# Mutating a minibinder against a DUF177 protein

The target was a bacterial DUF177 domain-containing protein.

Target sequence: MILNTKVKSKDLIMLKDTKVIERKGYILINYGNNFIDDNDEIILFSELELENGLLAIAIKIEFSYKRSCVRCLNLSSNNETNELSSKINIYEENDFEINHNDEHFDLEPIISEMIIDKMQNNFICNVQCKGLCTHCGINLTKESCNCEEKNLKESPFSSLSQLDL

Starting binder sequence: GMRMRFEPRNGKERVVVEIEGQRYVAFLLEQQAEALKERARNPEGRKRLRRQILDHMEENGVPESPEELRELLLRIARQ

The two are predicted to dock like this:
């Protein structure tokens, strides 16, 4: 289920106390070798309070994501947490893209940044990873192949998807 | 010209980018390759993809390894 990151602005305007939410789901994210898909989970905890045009936001996320080794592409799951507290002026342009005229305050830009902040683009599954054969794609750490680099051709008879750019 | 070719290999996508006779090879996960194909679904997308590749190479140089090409392609797919 896609994570619901939206909070009705009326709920905040009419509340005199802090609005507290706890939700779970996923957000599709691709960031280099890291990604979140519908098999991963984000748990969102947030407290929001609006006073005199200042929106006080506290966010905590617990999430899983997938990352591929930069050498062999093997996938691994990783779990992370992140927290953020901020006050933003909803009457001015702000980094969180929240505006006083919005029917819903959308936390997705904030949450996406918090997720990406924890992702690493240079993940290597182990220091001894030998990567992939450039021809057949076999993991050279676990196996060997007899690809003769100078004699192996890019077969035009393979089923190919080709783009002229 | 520039061509981008996708070849399934061992559960991954071998991507060959050909630029003026020079070939650059990288492996992508299937979903990453599909993201690139989707970007190039129409002529406008293909022109934009070409521009992004050329701009990245002008700024950072030609990729010298499969890892560098993969990083280039994934940065573009992220945009």

All structures and binding outcomes here came from prediction, and none was measured.

## K37→R/S65→T/A77→L

Binder K37 grazed target S161, while binder S65 and A77 had no stable partners. With these mutations in place, predicted binding stayed about level, and the starting design was kept. None of the new side chains engaged the target steadily, which probably explains the indifference.

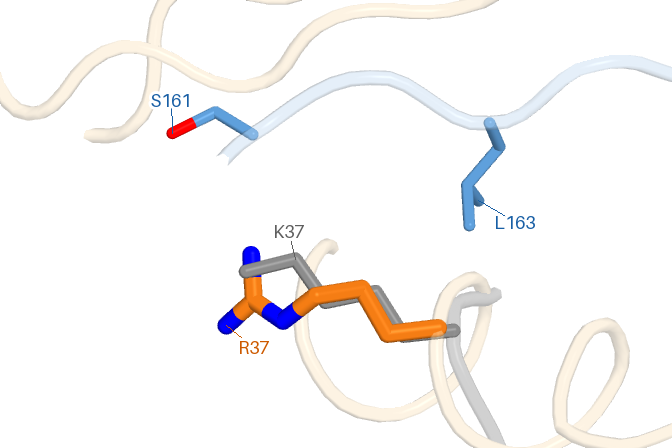
K37→R near target S161 and L163, with the old side chain gray, the new one orange and target residues blue. In every panel, a dashed line is a polar contact in that particular model; a bond that most other predictions lack is treated as absent in the text.

## F27→I/Q31→N/R78→Y

Binder F27 lay against target L132, T134 and G137, binder Q31 against target F35, and binder R78 against target Y31. Predicted binding was far worse than that of the starting design, with no reliable docking arrangement. Losing the broad phenyl ring or the long arginine may have mattered, but the effects could not be separated.

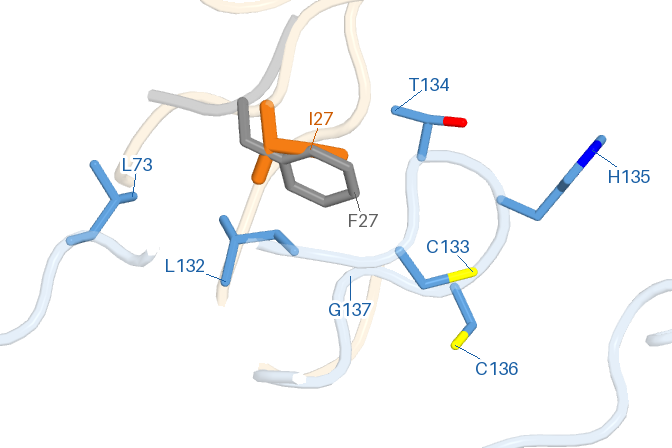
F27→I beside target L73 and L132 through G137.

## R9→L/K37→R/P66→K

Binder R9 hydrogen-bonded to the target's H135 backbone and touched its C136. Binder K37 and P66 brushed target S161 and T134, respectively. As a result of these mutations, predicted affinity was lost, and they were dropped. L9 still met target C136, but its hydrocarbon side chain could not replace the hydrogen bond. A new bond from K66 to the target's L132 backbone apparently did not compensate.

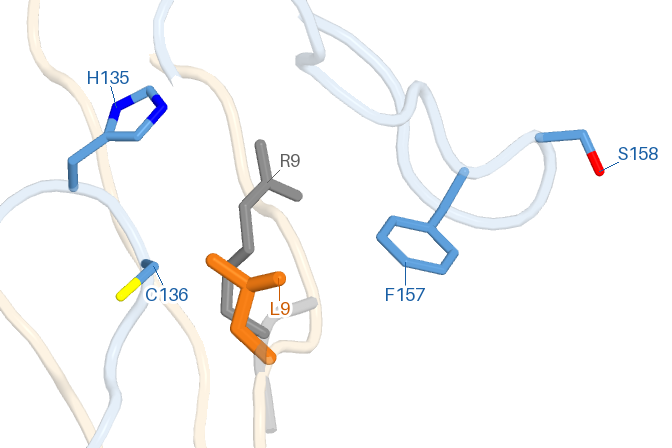
R9→L near target H135, C136, F157 and S158.

## L28→Y

Binder L28, in the third strand, made only glancing contact with target L73. The mutant was expected to bind far less avidly than the starting design and could not be placed with confidence. So marginal a contact does not explain this, although the bulkier tyrosine may have disturbed the binder's own packing.

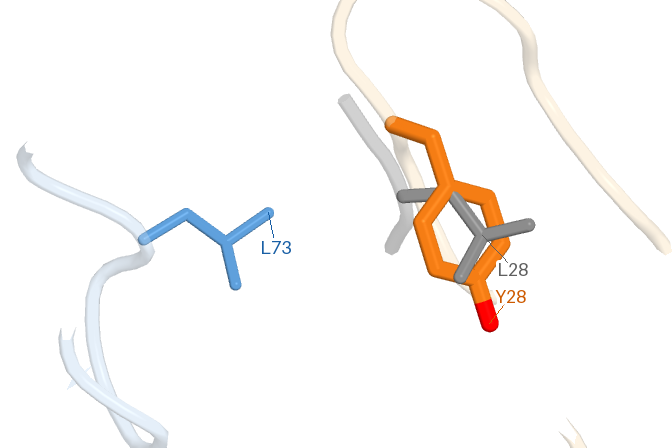
L28→Y near target L73, overlaid on the earlier design's pose.

## L74→Y

Binder L74, on the third helix, rested against target G32 and N33. In this variant, predicted recognition was poorer, so leucine stayed. Tyrosine covered the same residues without adding a hydrogen bond, while binder R70 lost its bond to target S68 and gained one to the target's V70 backbone. In this setting, the larger ring seemed to rearrange its neighbors without profit.

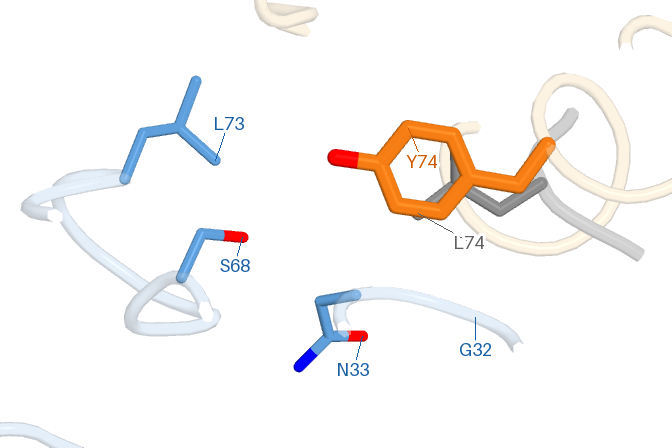
L74→Y among target G32, N33, S68 and L73.

## Q31→P

Binder Q31, in the first helix, leaned on target F35. The prediction placed the mutant roughly level with the starting design, which was retained. Proline made no lasting target contact, suggesting that the glutamine contributed little here.

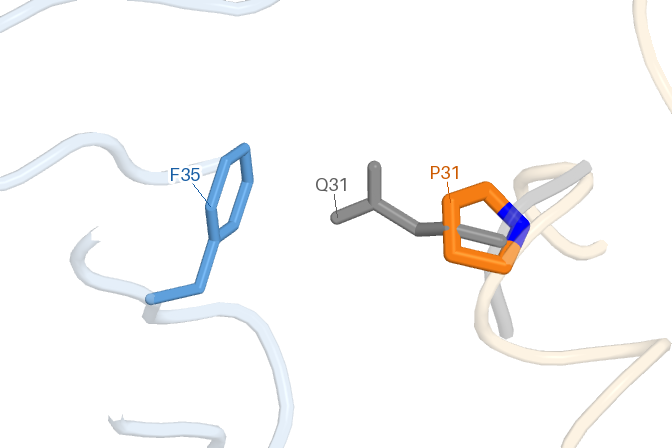
Q31→P beside target F35.

## M4→W/R70→L/L74→Y

Binder M4 paired backbones with target L163 and nestled against target L163 and L165. Binder R70 hydrogen-bonded to target N33 and S68 and touched target L73, while binder L74 met target G32 and N33. With all three mutations in place, modelled binding held roughly steady, and none was adopted.

W4 kept only target L165, and the first strand's backbone pairing with target L163 and S161 disappeared. However, L70 packed against target V70, Y74 now hydrogen-bonded to target S68, and several binder residues reached target F157. Gains and losses may have cancelled.

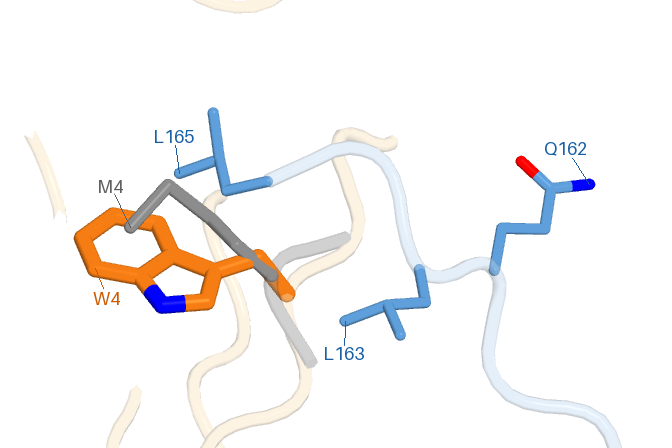
M4→W beside target Q162, L163 and L165.

## K12→D/Q31→Y/P66→V

Binder K12 lay along target L73 and L132, binder Q31 touched target F35, and binder P66 skimmed target T134. Computed binding was far worse than the starting design's, and no credible complex emerged. Short, negative aspartate is a poor substitute for lysine's long hydrocarbon stem against leucines, though either accompanying mutation could also have been responsible.

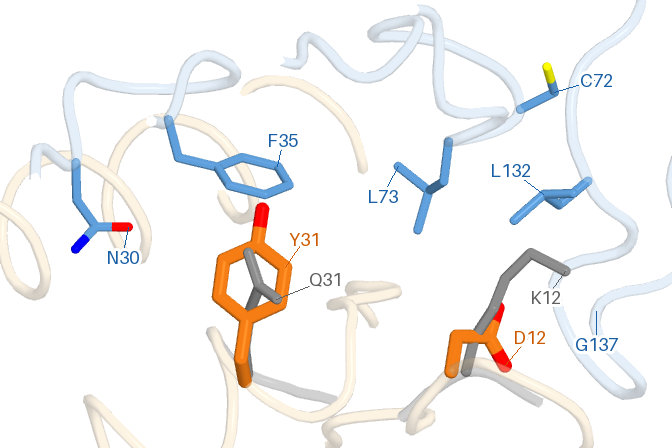
Q31→Y and K12→D overlaid on the earlier design's pose, near target N30, F35, L73 and L132.

## E67→D/L74→Y/A77→L

All three sites lay on the binder's third helix. E67 barely reached target V70 and R71, L74 sat against target G32 and N33, and A77 had no steady partner. As a result of the mutations, predicted affinity was gained, and this candidate became the best design so far.

D67 formed a salt bridge with target R71. Y74 extended its packing to target V70 and hydrogen-bonded to target S68, while the L77 backbone bonded to that of target G32. Since tyrosine alone had been unfavorable, the benefit probably depended on the combination, perhaps through a better seating of the helix.

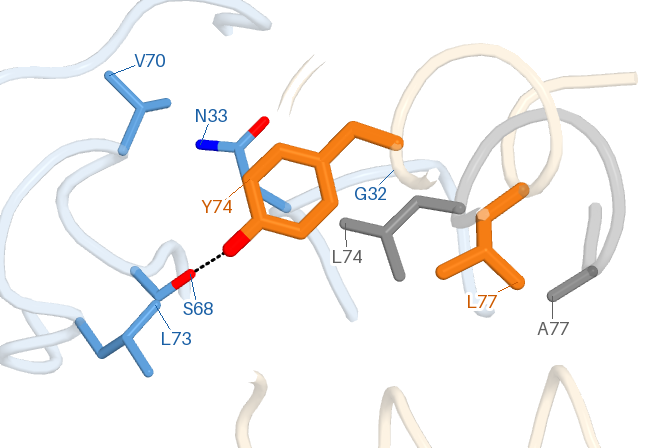
L74→Y and A77→L near target G32, N33, S68, V70 and L73.

## R78→M

In the updated binder, R78 packed against target Y31, G32 and N121. The mutant was expected to bind much less avidly than the best design so far and was discarded. Methionine touched the same residues, but the D67 salt bridge to target R71 and the L77 backbone bond to target G32 vanished. A long, uncharged chain was apparently insufficient to keep the helix seated.

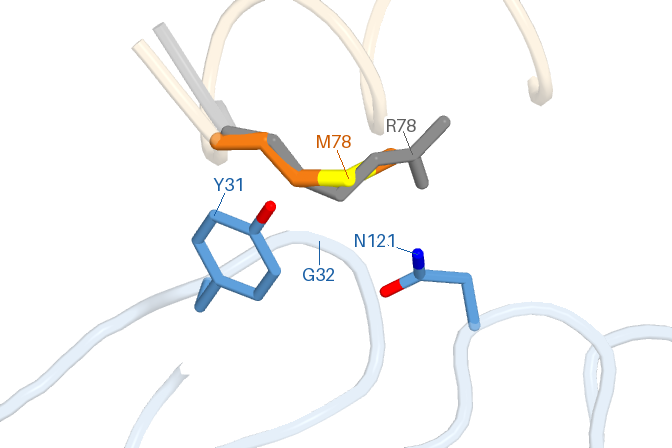
R78→M against target Y31, G32 and N121.

## E64→Q/D67→E/Y74→L

Binder E64 had no regular target contact, D67 paired with target R71, and Y74 covered target G32, N33 and V70 while bonding to target S68. In this variant, modelled recognition was poorer, and the mutations were not kept. Q64 remained unengaged, E67 touched target R71 without a salt bridge, and L74 retained only target G32. Losing both polar links was the likely cost, even with binder L77 still present.

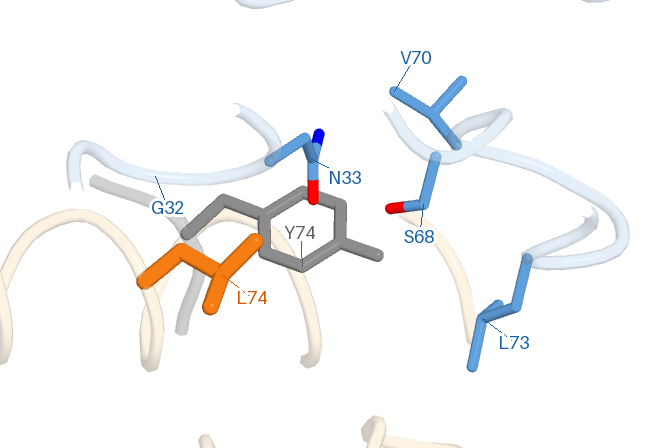
Y74→L near target G32, N33, S68, V70 and L73.

## N10→F/A40→H/R46→K

Binder N10, in a loop, lightly touched target C136 and I138. Binder A40 and R46 packed against target L163 and L165, respectively. The prediction put this candidate far below the best design so far, without a trustworthy pose. Phenylalanine or histidine may have crowded sites that had held smaller residues, but no mutation was tested alone.

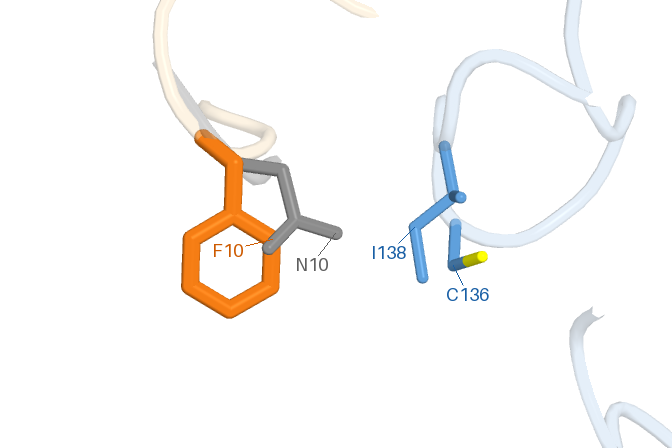
N10→F near target C136 and I138, overlaid on the earlier design's pose.

## R78→K

Binder R78 lay against target Y31, G32 and N121. With lysine in place, predicted binding fell sharply, so arginine stayed. K78 still touched target Y31 and G32 and hydrogen-bonded to target N121, but binder Q32 and Y74 both lost their bonds to target S68. Taken with the methionine result, this suggested that neither length nor positive charge sufficed, and that arginine's flat guanidinium group mattered.

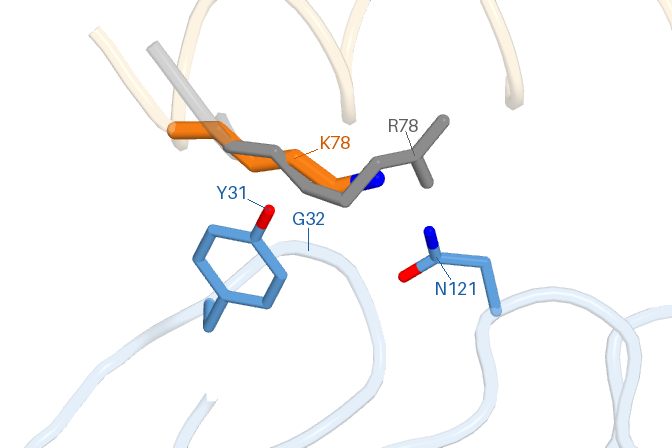
R78→K against target Y31, G32 and N121.

## F6→T/R9→W/R78→F

Binder F6 made backbone bonds with target S159 and S161 and packed against target S161 and L163. Binder R9 grazed target H135 and C136, and binder R78 met target Y31, G32 and N121. Predicted binding was far worse than that of the best design so far, and no dependable pose was found. Replacing R78 might have been enough, given its single mutants, though threonine also removed a large hydrophobic surface from the first strand.

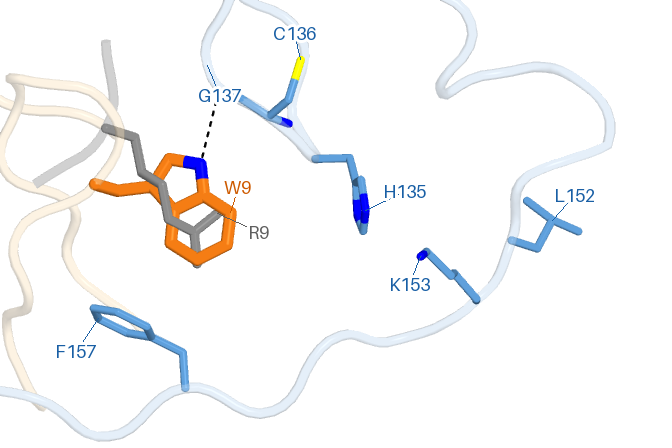
R9→W near target H135, C136, G137, L152, K153 and F157.

## A26→S

Binder A26, in the third strand, had no persistent contact with the target. As a result of the mutation, computed affinity was gained, and this candidate became the best design so far. Serine made no steady contact either. Binder N10 gained packing against target I138, while binder R14 lost its bond to the target's T134 backbone. The effect was presumably indirect, and these contacts did not explain it.

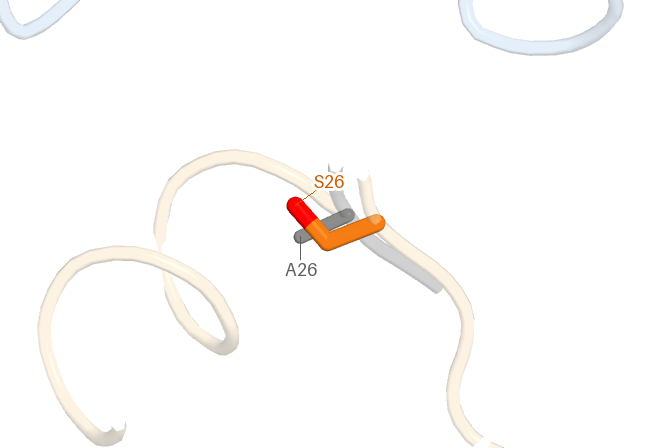
A26→S, with no target residue close enough to be drawn.

## Q31→S/Y74→L/L77→A

Binder Q31 hydrogen-bonded to target N30 and touched target F35. Binder Y74 covered target G32, N33 and V70 and bonded to target S68, while binder L77 skimmed target N30 through G32. The mutant was expected to bind far less avidly than the best design so far and was set aside. S31 and A77 had no steady partners, and L74 kept only target G32. Shrinking all three side chains probably left this patch too thinly covered.

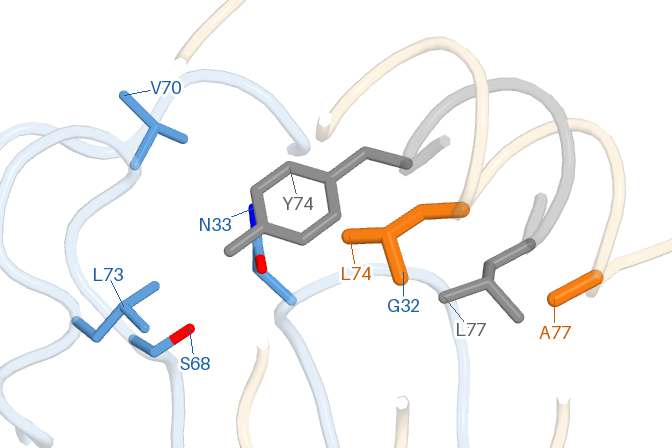
Y74→L and L77→A near target G32, N33, S68, V70 and L73.

## The resulting design and the target's preferences

The best design overall carried A26→S/E67→D/L74→Y/A77→L. It had a confidently modelled interface and was predicted to bind far better than the starting design.

Final binder sequence: GMRMRFEPRNGKERVVVEIEGQRYVSFLLEQQAEALKERARNPEGRKRLRRQILDHMEENGVPESPDELRELLYRILRQ

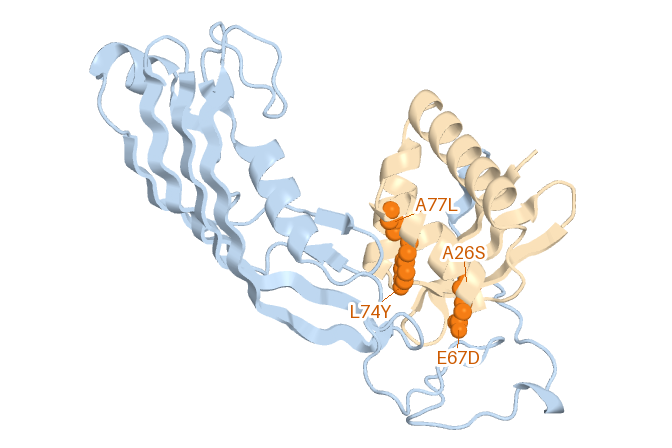
The final complex, with the target pale blue, the binder pale orange and side chains that differ from the start as orange spheres.

The predictions favored a binder whose first strand paired, through M2, M4 and F6, with the target's terminal strand at L165, L163 and S161. Those hydrophobic side chains, small A40, L49 and the stems of R46 and R50 enclosed target L163 and L165, while binder R3 paired with target D164. Across target L73 and the loop from L132 to I138, the favored design used long K12, aromatic F27, hydrophobic L29 and hydrogen-bonding N10. These preferences rested mainly on modelled contacts and combined mutations.

On the binder's third helix, the predictions favored a short acid at 67 facing target R71, tyrosine at 74 reaching target S68, and leucine at 77, taken as a set. They also favored serine at binder position 26, for unclear reasons. The clearest changes to avoid were replacing binder R78, even with lysine, putting tyrosine at 28, and introducing Y74 on its own.